Biochemist: The target is a domain of orangutan (Pongo abelii) albumin: RGVFRRDAHKSEVAHRFKDLGEEKFKALVLIAFAQYLQQCPFEDHVKLVNEVTEFAKTCVADESAENCDKSLHTLFGDKLCTVATLRETYGEMADCCAKQEPERNECFLQHKDDNPNLPRLVRPEVDVMCTAFHDNEETFLKKYLYEIARRHPYFYAPELLFFAVRYKAAFTECCQAADKAACLLPKLDELR

The starting nanobody is: EVQLLESGGGEVQPGGSLRLSCAASGFTLSKYFMSWYRQAPGKQREWVSIILGSSLILYAESVKGRFTISRDNAKNTLYLQMSSLRAEDTAVYYCARLNPLFGDPPDENGVTYWGQGTLVTVKP

This is the structural model for those sequences.
Amino acid sequence: RGVFRRDAHKSEVAHRFKDLGEEKFKALVLIAFAQYLQQCPFEDHVKLVNEVTEFAKTCVADESAENCDKSLHTLFGDKLCTVATLRETYGEMADCCAKQEPERNECFLQHKDDNPNLPRLVRPEVDVMCTAFHDNEETFLKKYLYEIARRHPYFYAPELLFFAVRYKAAFTECCQAADKAACLLPKLDELR
Amino acid sequence: EVQLLESGGGEVQPGGSLRLSCAASGFTLSKYFMSWYRQAPGKQREWVSIILGSSLILYAESVKGRFTISRDNAKNTLYLQMSSLRAEDTAVYYCARLNPLFGDPPDENGVTYWGQGTLVTVKP
């Protein structure tokens, strides 16, 4: 069989982590959780990302460790189904947890909401944004990814990463400029 | 049961056109990444085009400007309109449904279901 001969890995998650590297892996995991759990706050998603990342590192260290041989869809679905507020926040999506893969993941996909009732993103003042970028660059950029991903659950995740790289570049350049707004605002408008 | 059934392949002269169809059943096509792949004789399968929703459409560089991916949600059907066909477009074309997790650019590892394929032959 082609898959077994070409891509047979004891641990799919370990292989994916090694292929992507830690930072890209964390970003793609964040996007995935934000697109499926659109109503969960950012802080809950950061926690989920860290848990998945530490598990992946465990599997990189020992591909025979417990649960490391499970498929990515099984691991993702299991993690989704551990979310304490799933029934209360997502209602019918929680019913998906009674299913087995691949039906469980397909059930989750049917409940993604292309029109989540979320407030329109309002761009803060440039000095506020540059201060947030300077004070904690990682959190600032990940919050951007989270807010876009939860509003656009069907966007292709690598495209979101491409925009995040451009977003970071704009802030890196313009937040040290003499006229931050004149530098930054055109670049942000172009990225829309 | 999830099924993907391609049709519309055949022989065509260089510069000609064909429209491939992929009838989907057992799921709502518009909620998934849908893609076309192709495999020429003796070569590895390669990505051709991908669509998600109404706004994300991407093409491999080799087909950009010549091929158009689209879908009809009422018929639950994916299309690939091919024009200005060349000999190097000769391949078996596959419809694919994807749900890549933690994935980079489209690859076969993100494919959840494949169609049987439809043969396109562009005459020399």

Numbering is sequential along each chain. What is the site like?

Structural biologist: It is mostly helical. Albumin offers hydrophobic residues such as F25, L28, L72 and F76, charged ones including R16 and E106, and an aromatic loop of Y154, F155 and Y156. Every structure and effect here comes from a computed prediction of the interface, not from measurement.

Biochemist: What do the nanobody mutations L56F in CDR2 and F102Y in CDR3 do?

Structural biologist: They give a predicted loss. Both add bulk, but neither the start nor this variant is placed reliably on albumin, so contacts cannot explain it.

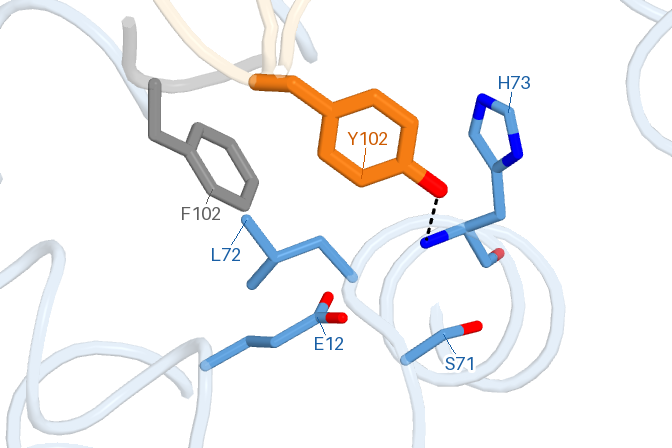
F102Y (old side chain gray, new orange) with albumin E12, L72 and H73 (blue), the old binder overlaid on the new pose. Only one of the repeated predictions is pictured each time, with dashes for its possible hydrogen bonds; some don't hold up in repeat predictions, and the text doesn't count them.

Biochemist: And N99L with L101F, in CDR3?

Structural biologist: Another predicted loss. The loop gives up a polar amide and becomes greasier, with its placement still uncertain.

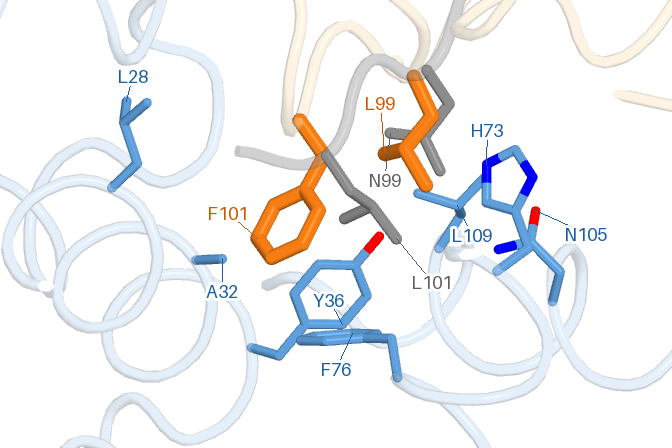
N99L and L101F with albumin Y36, H73, F76 and N105.

Biochemist: What about L52Y in CDR2, with R97N and Y113P in CDR3?

Structural biologist: The prediction is essentially unchanged. With no dependable pose, that says little about these positions.

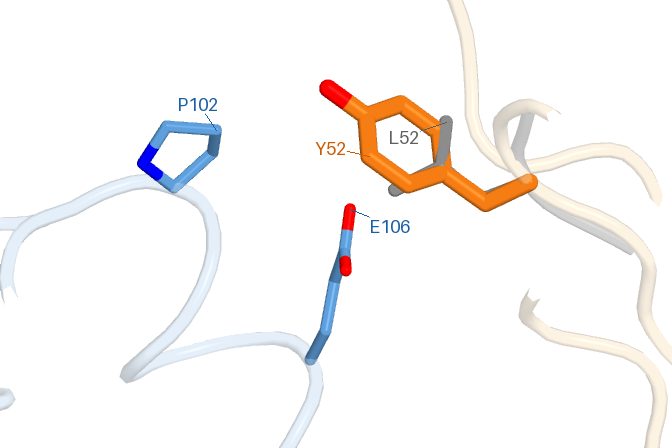
L52Y with albumin P102 and E106, the old binder overlaid on the new pose.

Biochemist: R97Y and D104I?

Structural biologist: A loss is predicted. Two CDR3 charges give way to largely hydrophobic side chains, and the binding mode remains unresolved.

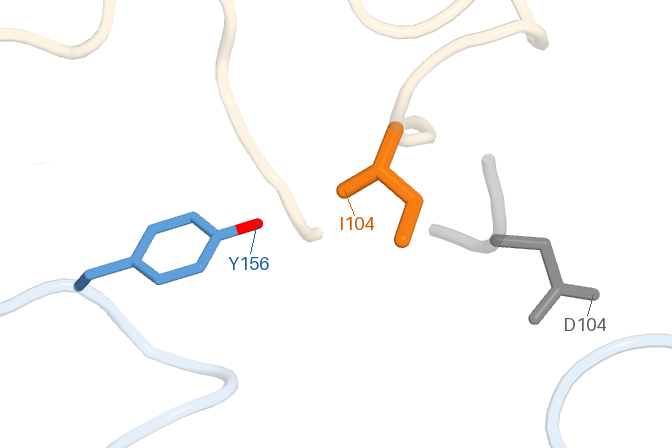
D104I with albumin Y156, the old binder overlaid on the new pose.

Biochemist: How do N99P, G103N and D104L fare?

Structural biologist: They bring a predicted loss. Adding proline and removing glycine should restrict CDR3, but no trustworthy contacts confirm that explanation.

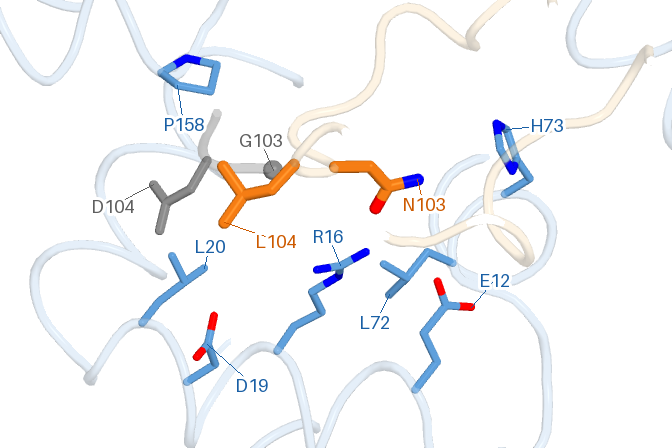
D104L and G103N with albumin E12, R16 and D19.

Biochemist: D104E with P106Y?

Structural biologist: This variant is predicted to be about level with the start, which remains the template, the design being mutated. Its E104 only grazes albumin R16 and Y156, and Y106 finds no lasting partner.

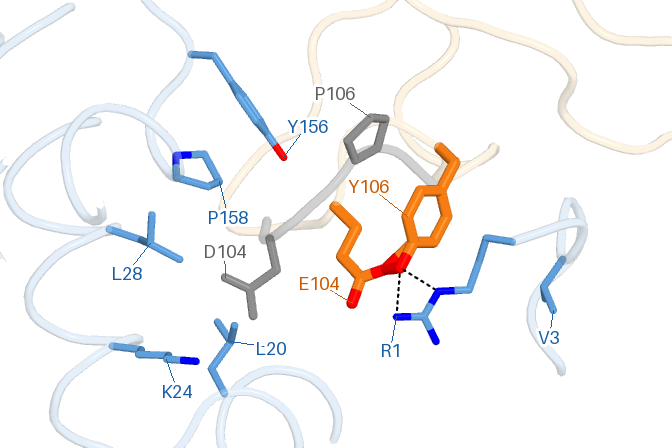
D104E and P106Y with albumin K24, Y156 and P158.

Biochemist: What about Y32F in CDR1 with L52H?

Structural biologist: That is a predicted gain, and it becomes the template. A pose now emerges: F32 lies against albumin L109 and Y154, while H52 hydrogen-bonds to the backbone of albumin Y154 and rests on Y156. Phenylalanine plausibly suits that nonpolar patch, and histidine offers a bond leucine cannot make, though their contributions are not separated.

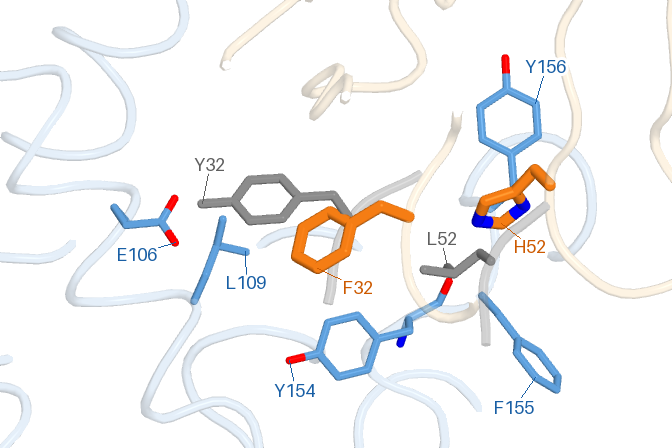
Y32F and L52H with albumin L109, Y154 and Y156.

Biochemist: On that template, K31I in CDR1 and D107M in CDR3?

Structural biologist: The predicted loss is large, and the pose becomes uncertain. K31 had touched albumin Y154 and formed a salt bridge with D114, whereas D107 only brushed albumin R5. Losing the bridge seems the likelier cause.

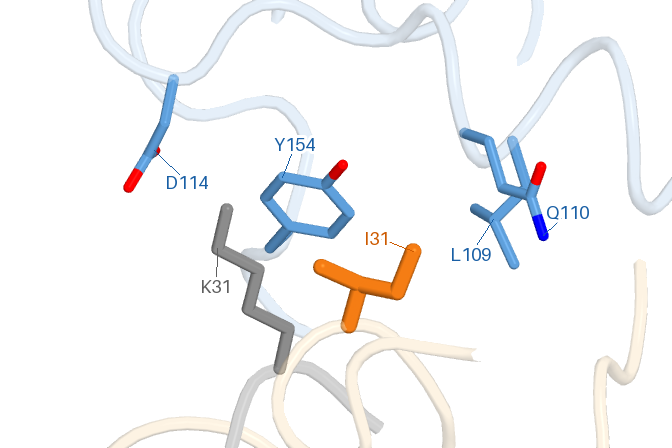
K31I with albumin D114 and Y154.

Biochemist: K31W, P105H and Y113R?

Structural biologist: Again a large predicted loss, with no reliable pose. Tryptophan cannot pair with the charge of albumin D114, but the variant also replaces Y113, which leaned on albumin E106, and P105, which skimmed R16 and Y156.

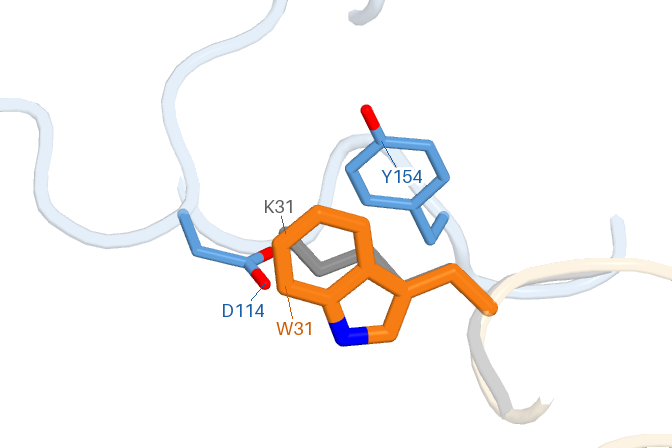
K31W with albumin D114 and Y154, the variant overlaid on the earlier pose.

Biochemist: And K31Y with N109W in CDR3?

Structural biologist: They produce a predicted loss. In a shifted pose, Y31 contacts albumin Q110 and Y154, and W109 meets albumin R6. The new packing apparently does not make up for the missing salt bridge.

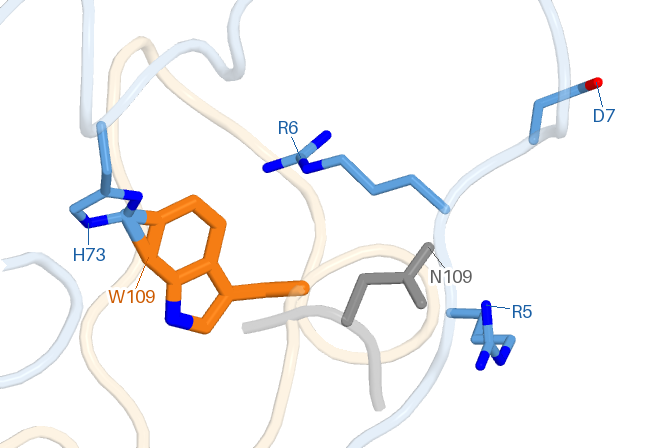
N109W with albumin R5, R6 and D7.

Biochemist: What do F33I in CDR1, G103D and Y113V do?

Structural biologist: Together they yield a predicted gain and form the new template. The pose shifts, with I33 keeping the contact on albumin Y156 and V113 leaving E106. D103 trades a backbone hydrogen bond to albumin R16 for a salt bridge, while nanobody D104 switches its bridge from R16 to albumin K24. Pairing both positive charges may help.

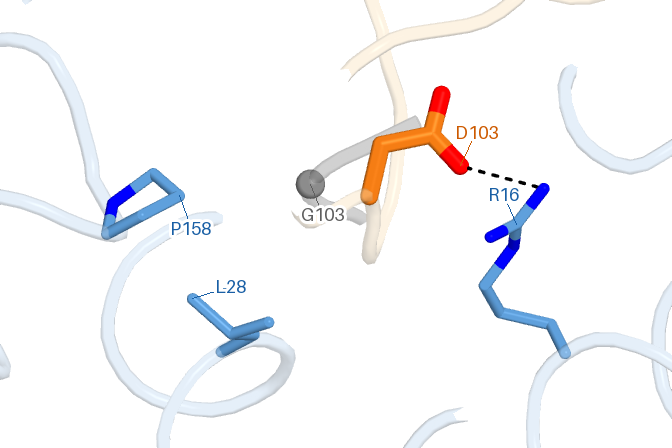
G103D with albumin R16, L28 and P158.

Biochemist: Then I33F, P106T and V113Y?

Structural biologist: A large loss is predicted. Y113 regains albumin E106 and F33 still meets Y156, but T106 gives up proline's contact with that ring. As the pose moves, nanobody L101, F102 and D104 leave albumin L72, F76 and K24 respectively, which may be the cost.

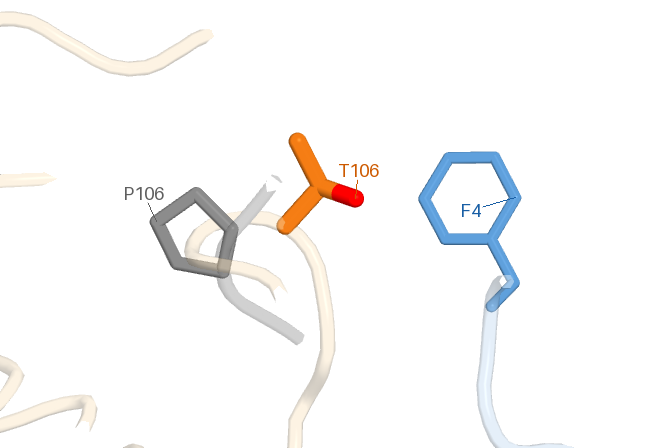
P106T with albumin F4, the old binder overlaid on the new pose.

Biochemist: L101H, D107A and G110A, all in CDR3?

Structural biologist: That variant takes a large predicted loss. L101 sat among albumin L72, H73 and F76; the more polar H101 moves to A32, Q35 and Y36. A107 cannot keep the salt bridge to albumin R16, and in the altered pose nanobody N99 loses its hydrogen bonds to albumin Y36 and H73. Position 110 has no stable contact either way.

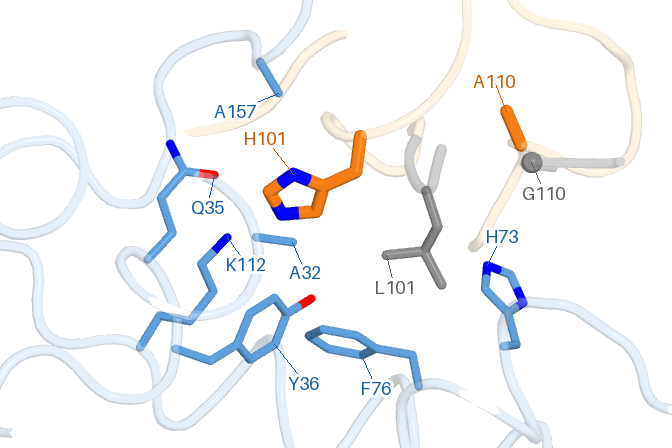
L101H and G110A with albumin Q35, Y36, H73 and F76.

Biochemist: How about I33F, L56F and N109D?

Structural biologist: The result is a predicted loss. Both phenylalanines keep contact with albumin Y156, but D109 drops a hydrogen bond to albumin R6 and sits near E12, where repulsion is plausible.

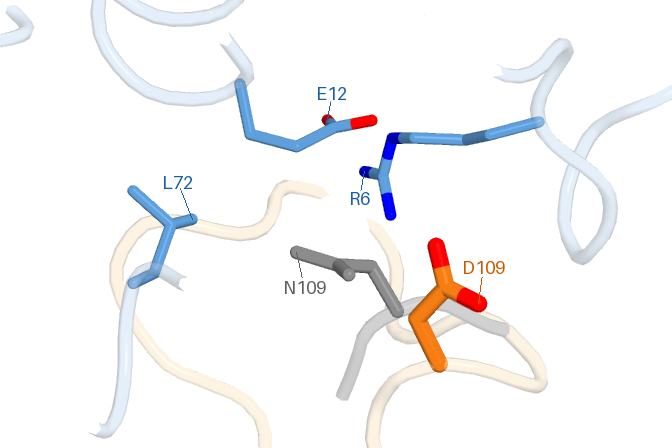
N109D with albumin R6, E12 and L72.

Biochemist: D103G, D104P and N109G?

Structural biologist: These also give a predicted loss. The salt bridges to albumin R16 and K24 disappear, as does the hydrogen bond to R6. P104 reaches albumin Y156 and the nanobody's L101 backbone bonds to R16, apparently without compensating.

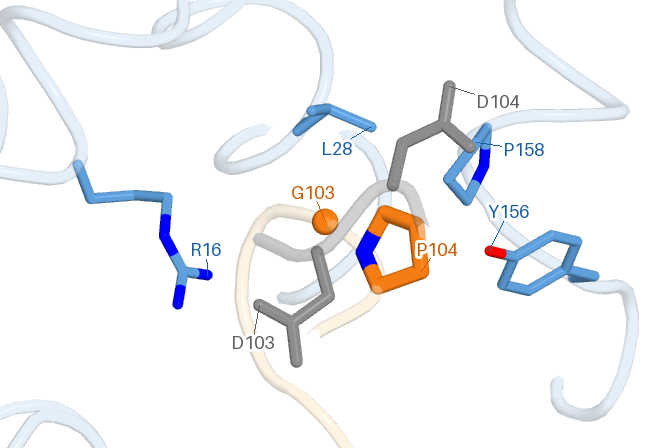
D104P and D103G with albumin R16 and Y156, the old binder overlaid on the new pose.

Biochemist: And D103G with P106T and V113Y?

Structural biologist: This combination is a predicted gain and becomes the template. The pose shifts: G103 bonds to albumin R16 through its backbone, Y113 rests on E106, and nanobody L101 reaches albumin Y36. T106 has no steady partner. P106T and V113Y fared badly alongside I33F with D103 retained, so the residues at 33 and 103 seem to matter.

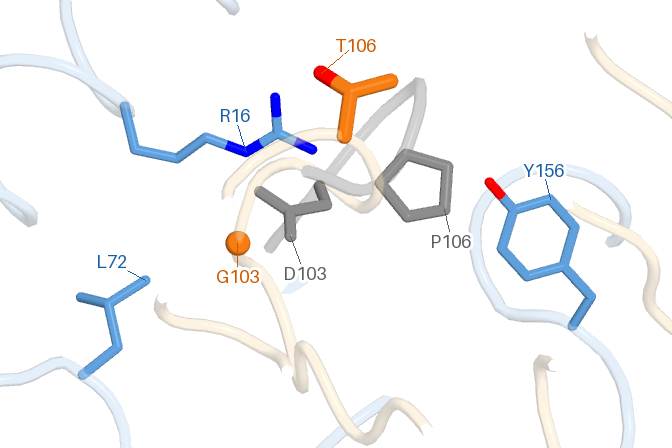
D103G and P106T with albumin R16, L72 and Y156.

Biochemist: What about S55A in CDR2 with G103A?

Structural biologist: The prediction is a large loss. A55 lacks the hydroxyl that bonded to albumin E159, and A103 loses the backbone bond to R16, perhaps because glycine more easily adopts the geometry for it.

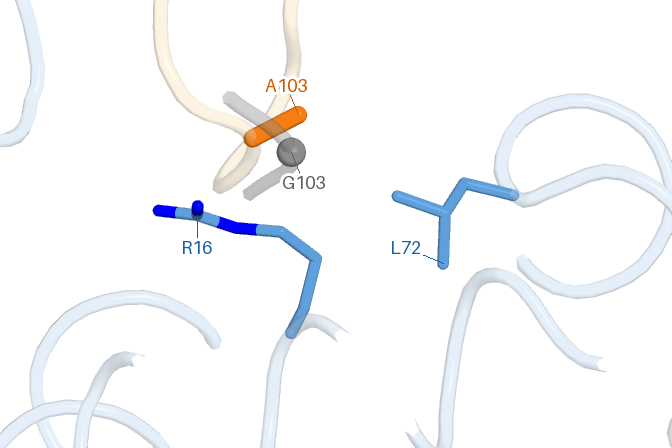
G103A with albumin R16 and L72.

Biochemist: N99S and N109D?

Structural biologist: They cause a large predicted loss. N99 hydrogen-bonded to albumin Y36, N105 and H73 and touched L109; the shorter serine bonds only to H73. D109 loses asparagine's contact with albumin E12, and nanobody F102 leaves albumin F25, suggesting a less well seated loop.

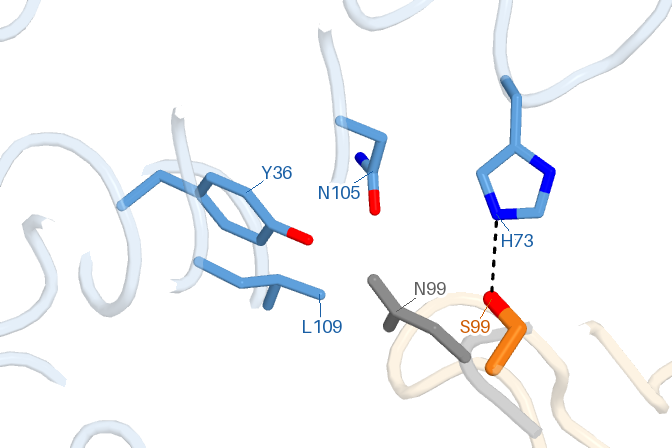
N99S with albumin Y36, H73, N105 and L109.

Biochemist: Which design ranks highest overall?

Structural biologist: The one differing from the start by Y32F, F33I, L52H and P106T. It shows a large predicted gain over the start, with a moderately confident interface. Its sequence is: EVQLLESGGGEVQPGGSLRLSCAASGFTLSKFIMSWYRQAPGKQREWVSIIHGSSLILYAESVKGRFTISRDNAKNTLYLQMSSLRAEDTAVYYCARLNPLFGDPTDENGVTYWGQGTLVTVKP

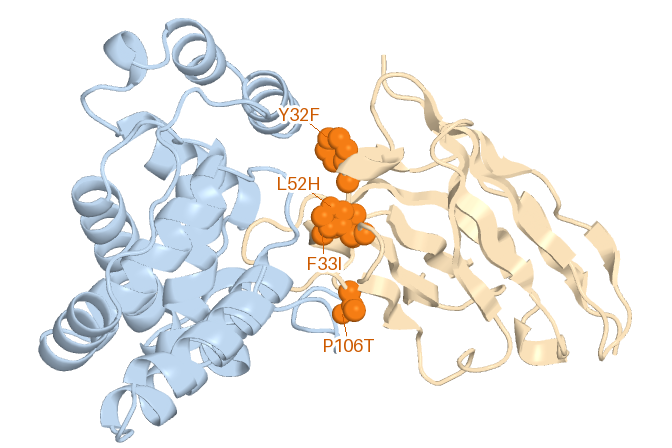
The final complex, with albumin pale blue, the nanobody pale orange and side chains that differ from the start as orange spheres.

Biochemist: So what does this target want from a binder?

Structural biologist: The mutations came in groups, so individual preferences are inferences. Around albumin's aromatic loop, the predictions favor nonpolar I33 and L56 against Y156, H52 bonding to the Y154 backbone, and F32 on nearby albumin L109. Beside these, they favor a positive K31 for albumin D114 and the S55 hydroxyl for E159.

In CDR3, they favor an amide at 99 for hydrogen bonding, hydrophobic L101 and F102 against albumin's helices, and R97 and Y113 on albumin E106. Position 103 does best engaging albumin R16, through glycine's backbone or, in another pose, aspartate's charge.

They disfavor variants that remove the charge at 31, shorten N99, make 101 polar, restore phenylalanine at 33, or put an acid at 109. Acids near albumin E12 and D19 deserve caution, although even the best design leaves its D107 and D104 there.